# Side-chain changes in a minibinder for a Euplotes crassus glutaredoxin domain

The target was a glutaredoxin domain-containing protein from Euplotes crassus, and the sequence used may represent one domain of it.

Target sequence: MGCTFSQDSSGSPSKGMMKSSVDELIDTNPVMIFSKSYCPFCNKAKQLLSKLNVRYKSIELDQVREGTRMQSLLRAKSGQSTVPNIYINKQHIGGSDDLERKFHTKELHALLDQAGVSHS

Starting minibinder, 93 residues: DEDDEGEGSPKVARFLRHLMGAFEDFINDPAKENEKQLVFYVSQLSPEAEEFVRELAKLSKEAAARRMYAFLRKKFSKRFLRRFARRFGLKVQ

In silico complex, binder last:
Amino acid sequence: MGCTFSQDSSGSPSKGMMKSSVDELIDTNPVMIFSKSYCPFCNKAKQLLSKLNVRYKSIELDQVREGTRMQSLLRAKSGQSTVPNIYINKQHIGGSDDLERKFHTKELHALLDQAGVSHS
Amino acid sequence: DEDDEGEGSPKVARFLRHLMGAFEDFINDPAKENEKQLVFYVSQLSPEAEEFVRELAKLSKEAAARRMYAFLRKKFSKRFLRRFARRFGLKVQ
Repeated sequence: MGCTFSQDSSGSPSKGMMKSSVDELIDTNPVMIFSKSYCPFCNKAKQLLSKLNVRYKSIELDQVREGTRMQSLLRAKSGQSTVPNIYINKQHIGGSDDLERKFHTKELHALLDQAGVSHS
Repeated sequence: DEDDEGEGSPKVARFLRHLMGAFEDFINDPAKENEKQLVFYVSQLSPEAEEFVRELAKLSKEAAARRMYAFLRKKFSKRFLRRFARRFGLKVQ
């Protein structure tokens, strides 16, 4: 649920300055993977990006104190409650299957180019 | 079976910890992705993993935990599963 982009001045000043840790990670990392250490499909997504020599940031929600809260925030933001939950250039990509589909259709290469992310 | 360290080898303990995480994800949210995650771990113990996990989806959380415990008891001693039983509120009797 996004407020309109023009609400930056209408929000409470303190609310406008208080980004969630999820928002901060997405905003500061061109390729961001929200993951769990035991998730084989998270590993599959990471392996695909590594095969393409793409640098990515990941966070293991099962290993961080705020992981459950972050997963809830991700559900509210993206509509997706599961991992991997992947963002590229601040855009929600989805999970492992979504990433692979974009790879096979060449959309992933275009997304990475638009993000200014080196890849092979 | 008297030495938890002998039966709690690092690899077995890690496997069960991961399976427990996948199981908890699934019973709290039986989305297709969580189902596949649990099937990944159960399939390392049984060729009937997909059917087993689908049957778990038809059960209450308590019944699913009891069914998973009974399944794991075929492969692992009670001591390996103490954390599982405690996590899901199962009576150890």

The site on the target comprised loop residues K36, Y38 and C39, the adjoining helical residues P40 and F41, a loop running from S81 to P84, and helical residues S96 and D97. All structures and binding outcomes described here were predicted computationally, and none was measured.

In the starting design, binder helix 1 laid H18 and D25 against target Y38, with D25 also hydrogen bonding to that tyrosine and forming a salt bridge with target K36. In the following binder loop, D29 hydrogen bonded to target S81. Along binder helix 2, E33 rested on target T82, K36 met target F41 and D97, Q37 lay against target Y38 and C39, F40 covered target P40, and Y41 contacted target Y38. Each mutant was made from the running best, initially this design, and compared with it.

## Helix 2 and its neighbours across the site

The binder mutation N34H gave weaker predicted binding. N34, in helix 2, had only grazed target T82, and with histidine there the binder could not be placed reliably. The larger ring may have fitted poorly beside the target loop, although so light a contact explained little.

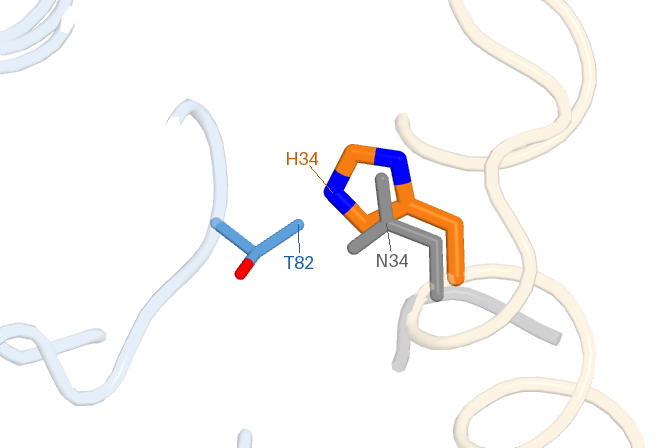
N34H beside target T82, with the old side chain in gray, the new one in orange and the target in blue. Each close-up shows one of several predicted models, with close polar atoms joined by dashes; the text counts only contacts that most of the models share.

With A22I, D29E and F40W together, computed binding went down sharply. Binder A22 had brushed target Y38, D29 had hydrogen bonded to target S81, and F40 had covered target P40. All three side chains grew, and no dependable complex emerged. Crowding or a displaced hydrogen bond was plausible, but no single mutation could be blamed.

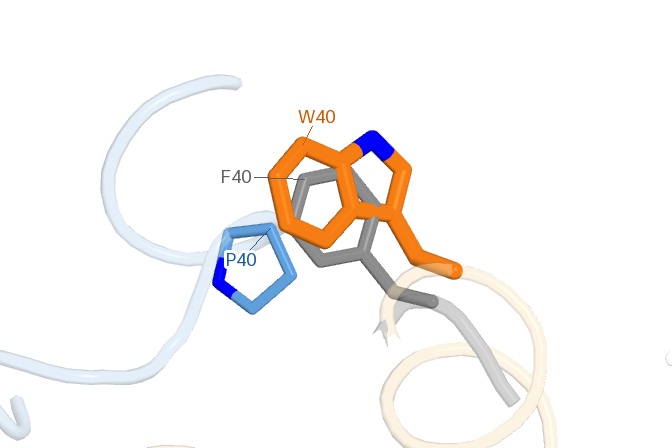
The F40W mutation, shown with target P40.

The pair G21I and Q37F was predicted to impair binding severely. Binder G21 had sat at the edge of target Y38, while Q37 had fitted against Y38 and C39. The mutant's position on the target was uncertain. Two bulky hydrophobic groups around the same tyrosine may have needed more room than was available, though their effects were not separated.

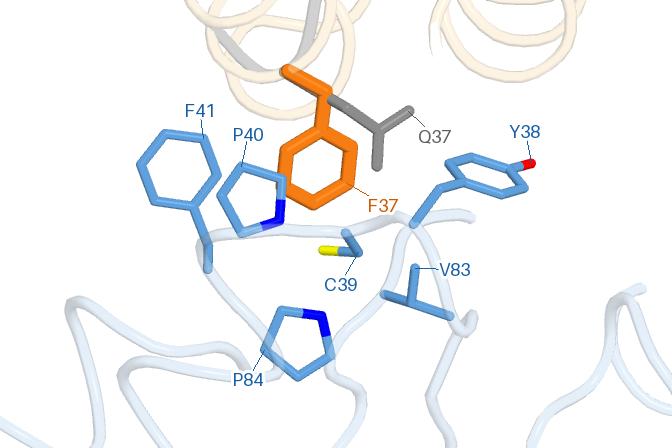
Q37F laid onto the earlier design's pose, among target Y38, C39, P40, F41, V83 and P84.

For N34I, predicted binding was much weaker. The faint contact between binder N34 and target T82 gave way to an unresolved binding mode. Taken with the histidine result, this suggested that the small polar amide suited this part of helix 2 better than a ring or a branched hydrophobe, perhaps for reasons of local conformation.

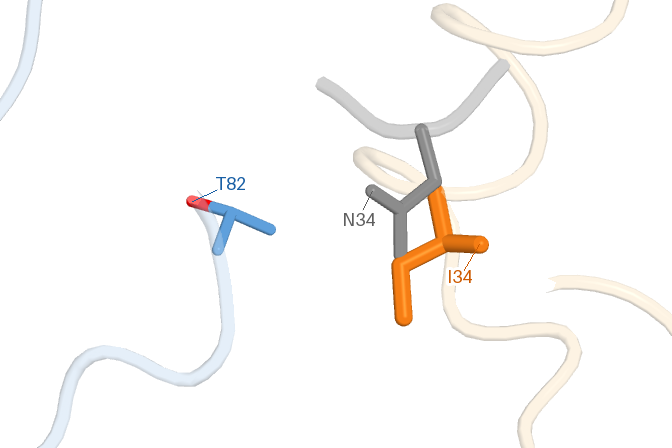
N34I next to target T82.

F40P greatly reduced predicted binding. The binder's phenylalanine had offered an aromatic surface to target P40, a common pairing between rings, and the mutant had no trustworthy placement. Proline both removes that surface and lacks the backbone NH that a helix uses for hydrogen bonding, so lost packing and a distorted helix 2 were both possible causes.

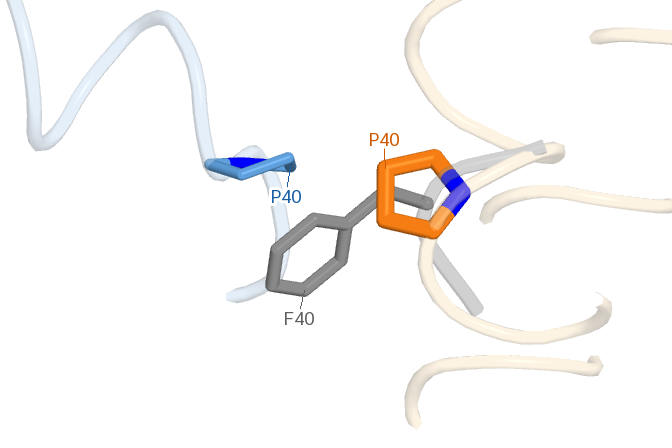
Binder mutation F40P overlaid on the earlier design's pose, with target P40.

## The binder loop and helix 2 at target S81 and T82

A31Q made predicted binding stronger, and this mutant became the running best. Alanine in the binder loop had scarcely reached target T82. Glutamine lay against that threonine and hydrogen bonded to target S81. Its extra length probably bridged the gap between the two loops, bringing an amide to a surface with polar groups available to pair with it.

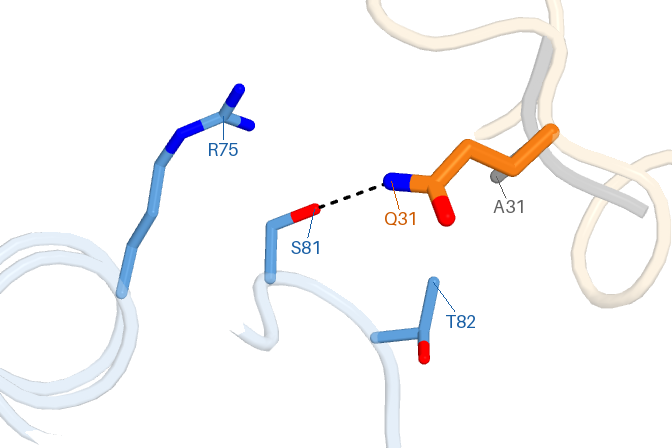
A31Q with target R75, S81 and T82.

Combining A22G with E33Y sent computed binding far down. Binder A22 had been in marginal contact with target Y38 and E33 had leaned on target T82, but the mutant found no well-defined position. Glycine may have loosened helix 1, or tyrosine may have been too large beside T82; the pair could not distinguish these possibilities.

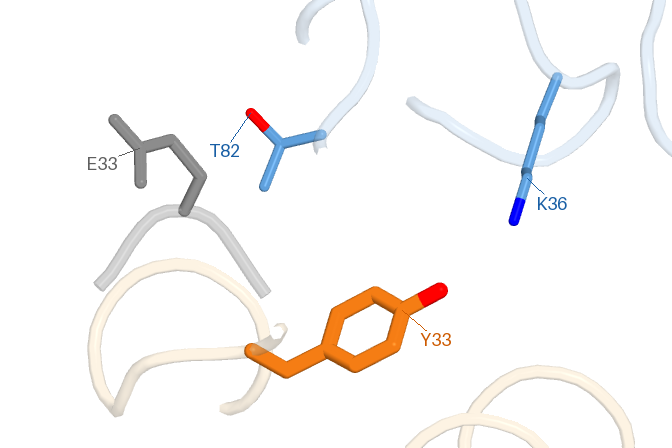
E33Y placed on the earlier design's pose, with target K36 and T82.

E33Q alone left predicted binding much weaker. Glutamine is nearly the same shape as the glutamate that had rested on target T82, yet the complex could no longer be modelled with confidence. This pointed to a role for the negative charge at binder position 33, although E33 had shown no salt bridge to the target.

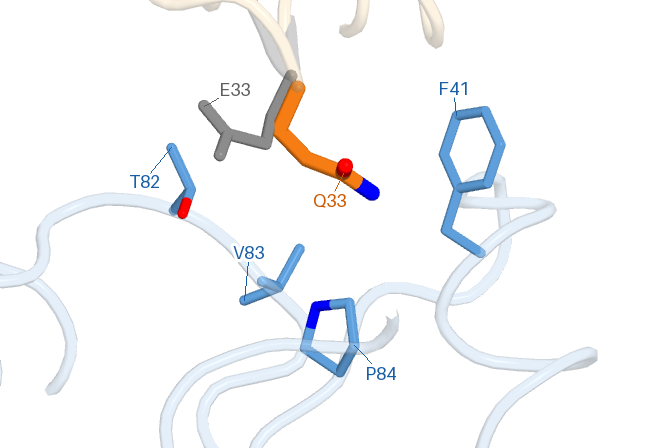
E33Q among target F41, T82, V83 and P84.

## Both binder helices around target Y38 and P40

The triple mutant G21N, E35Q and E50R was predicted to improve binding, and all three mutations joined A31Q in the running best. Binder N21 settled against target Y38, which glycine had hardly reached. Positions 35 in helix 2 and 50 in helix 3 had no persistent target contact before or after. The salt bridge from binder K36 to target D97, seen in the starting design, was also regained. Better coverage of Y38 was an attractive explanation, but G21N was never tested alone.

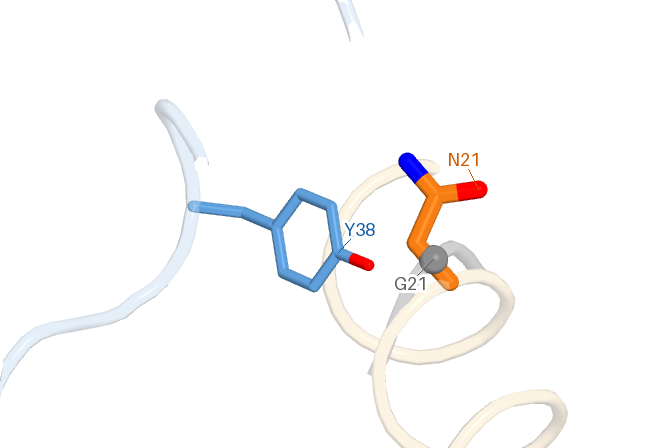
G21N alongside target Y38.

After H18M, predicted binding was essentially unchanged, and the running best kept histidine. Both side chains lay against target Y38 from binder helix 1. Since a flexible thioether could stand in for an imidazole ring, this contact seemed to depend more on covering the tyrosine than on specific polar chemistry.

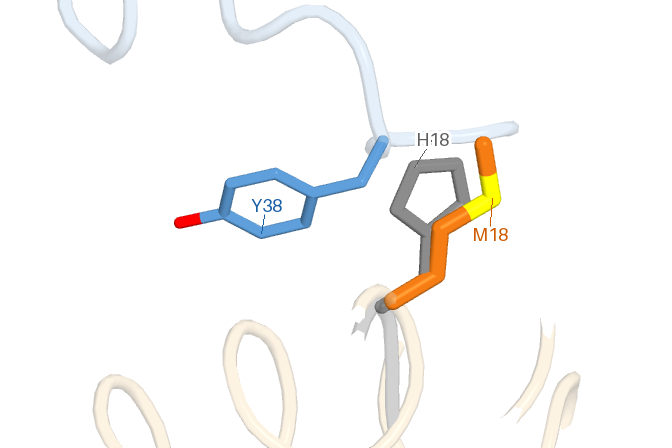
H18M and the side chain of target Y38.

F40W on its own left computed binding about level and was not carried forward. Tryptophan covered target P40 as phenylalanine had, suggesting that either aromatic ring system sufficed. This made F40W a less likely sole cause of the earlier loss with A22I and D29E, although the surrounding binder sequence had since changed.

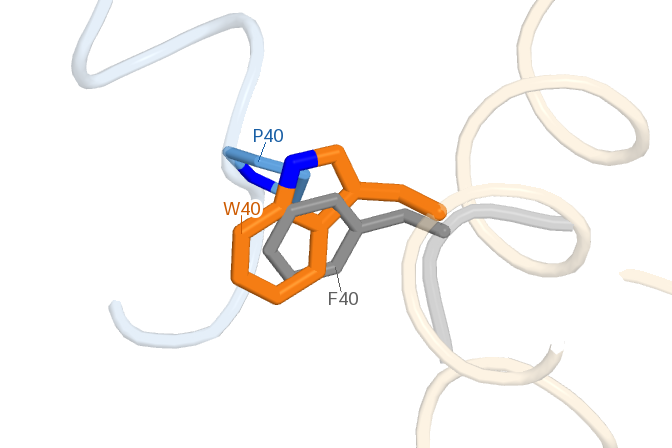
Old and new side chains of F40W beside target P40.

Predicted binding fell steeply with Q37S. In the running best, binder Q37 had pressed against target Y38, whereas serine only skimmed target C39, P40 and F41. In this sequence context, the shorter side chain apparently gave up the tyrosine contact without establishing a firm replacement.

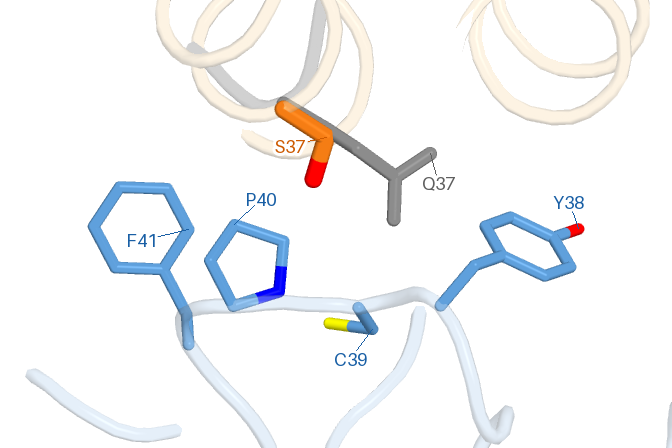
Q37S facing target Y38, C39, P40 and F41.

When E33Q and Q37S were made together, predicted binding was greatly reduced. The original binder residues had contacted target T82 and Y38, respectively, and the double mutant had no reliable docked arrangement. Each mutation had already been unfavourable separately, and there was no sign that one compensated for the other.

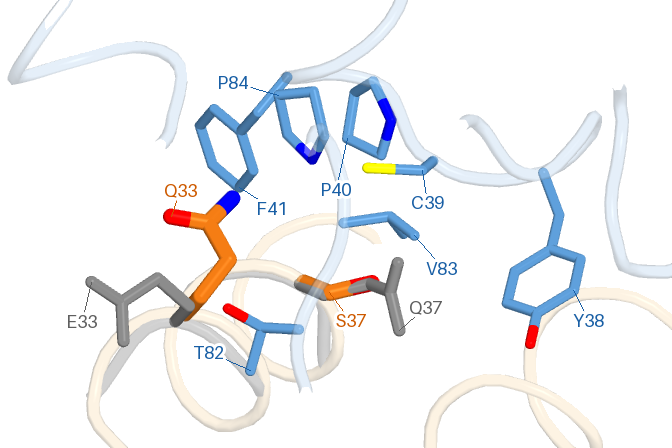
Q37S and E33Q laid onto the earlier design's pose, with target Y38 to F41 and T82 to P84.

## The salt bridges and the surface between them

A mutant carrying D25Q, Q31N and K36S had far weaker predicted binding. Binder D25 had paired with target K36 and hydrogen bonded to target Y38, binder Q31 had engaged target S81 and T82, and binder K36 had lain on target F41 while pairing with D97. No convincing complex remained. Removing the charges behind these salt bridges and shortening the loop amide could each have contributed.

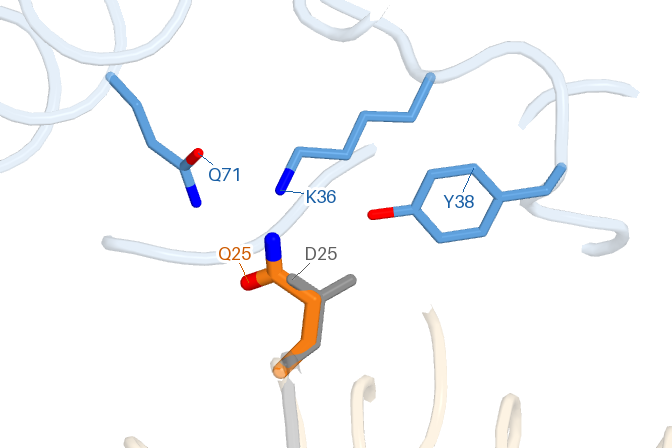
D25Q superimposed on the earlier design's pose, with target K36, Y38 and Q71.

H18A with Q37W was predicted to impair binding heavily. Binder H18 and Q37 had both touched target Y38, and the mutant's orientation was left in doubt. Alanine would cover less of the tyrosine than histidine or methionine, while tryptophan might crowd the centre of the site. Like Q37F, however, Q37W was tested only alongside another mutation.

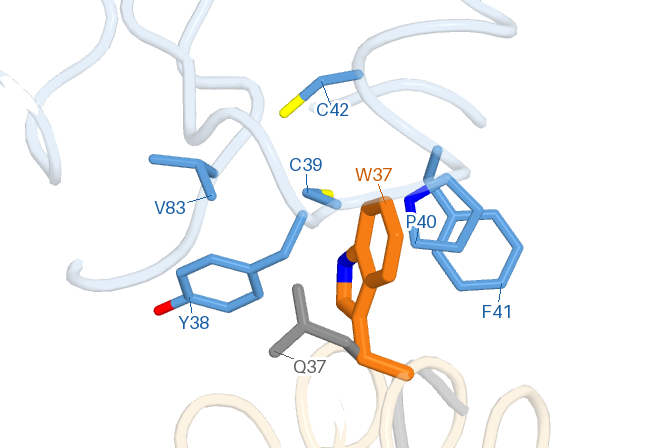
Q37W set onto the earlier design's pose, among target Y38 to C42 and V83.

Computed binding dropped a long way with D25N. The binder's aspartate had combined a salt bridge to target K36 with hydrogen bonding and packing at target Y38; with asparagine, the binder lacked a credible placement. Asparagine retains the size and some hydrogen-bonding ability of aspartate, so the missing negative charge was the likeliest cause.

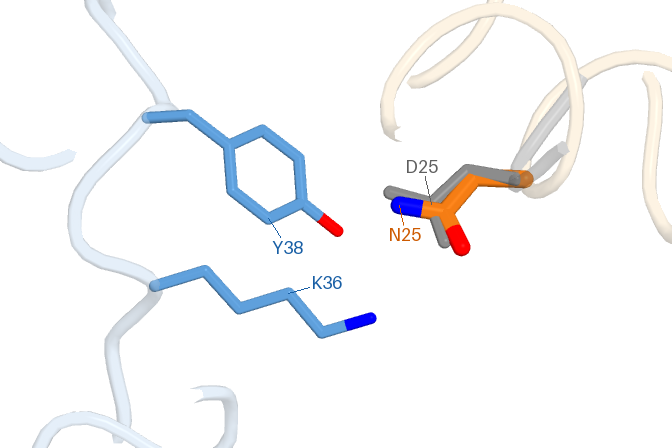
D25N overlaid on the earlier design's pose, with target K36 and Y38.

## Along helix 2 and across to helix 1

Q35E improved predicted binding and entered the running best, restoring the starting residue. Neither side chain at binder position 35 held a lasting contact with the target, so the contacts did not explain the gain. The result did suggest that the earlier triple mutant had benefited from G21N, E50R or both, rather than from E35Q.

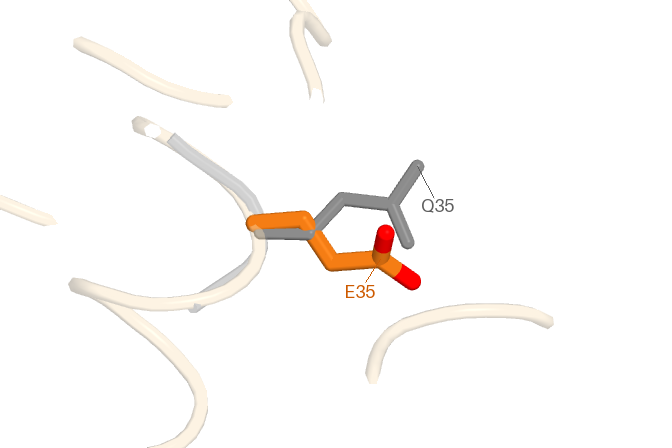
Q35E on the binder, with no target residue near enough to be drawn.

With A22T and Q37S together, computed binding went up, and both were carried into the running best. Binder T22 only brushed target Y38, as alanine had. Binder Q37 had been lying against target Y38 and C39, and S37 instead sat against target P40.

Serine had been strongly unfavourable when the binder carried A22 and Q35, so its effect evidently depended on context. T22, the restored E35 or both may have let the helices sit so that a short side chain could reach the proline. The mutants did not show which change was responsible.

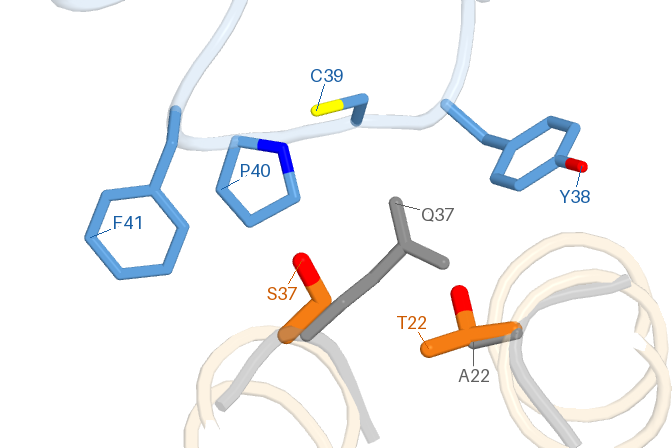
Q37S and A22T with target Y38, C39, P40 and F41.

Introducing E33Q into this running best made predicted binding much weaker. Binder E33 had rested on target T82 close to the like charge of target D97, so neutralising it might have seemed helpful. Glutamine kept the T82 contact, binder T22 gained packing against target Y38, and binder Q31 recovered a hydrogen bond to target S81, but binder S37 lost its hold on target P40. Glutamate may have helped to position helix 2, though the contacts did not fully account for so large a loss.

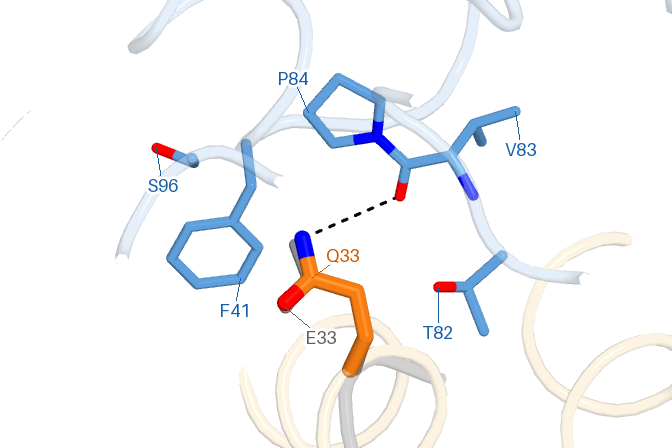
E33Q surrounded by target F41, T82, V83, P84 and S96.

## The interface as a whole

The best design overall came from the A22T and Q37S mutant, and differed from the start by G21N, A22T, A31Q, Q37S and E50R. Its predicted binding was far stronger than that of the starting design, and its interface was modelled with confidence.

Final sequence: DEDDEGEGSPKVARFLRHLMNTFEDFINDPQKENEKSLVFYVSQLSPEAREFVRELAKLSKEAAARRMYAFLRKKFSKRFLRRFARRFGLKVQ

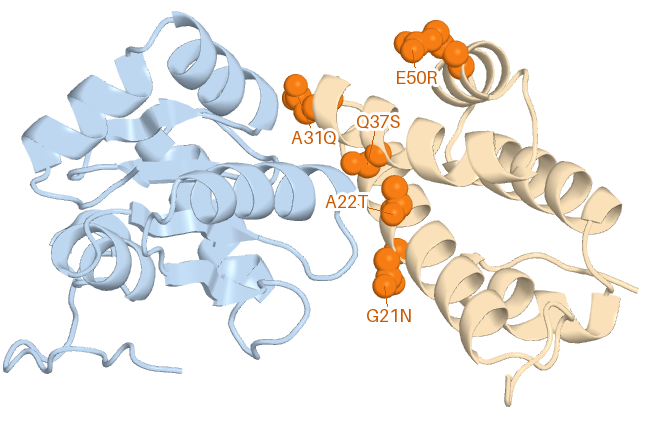
The whole final complex, with the target in pale blue, the binder in pale orange and side chains that differ from the start as orange spheres.

The predictions favoured a binder that surrounded target Y38 and covered target P40. At the tyrosine, this meant histidine or methionine at binder position 18, asparagine at 21 in the combination tested, and especially aspartate at 25, which also paired with target K36. At the proline, it meant an aromatic residue at binder position 40, accompanied by binder Y41, which ended up against P40 while hydrogen bonding to the backbone of target Y38. Serine at binder position 37 was favoured only alongside T22 and E35; otherwise glutamine fared better.

Across the rest of the site, the preferred binder had D29 hydrogen bonding to target S81, glutamine at 31 and glutamate at 33 against target T82, and lysine at 36 reaching target F41 and D97. Glutamate was also preferred to glutamine at binder position 35, without any steady contact.

The predictions argued against neutralising binder D25 or E33, replacing N34 with histidine or isoleucine, and putting proline at position 40. Large aromatic residues at position 37 also looked unfavourable, although that evidence came only from combined mutations.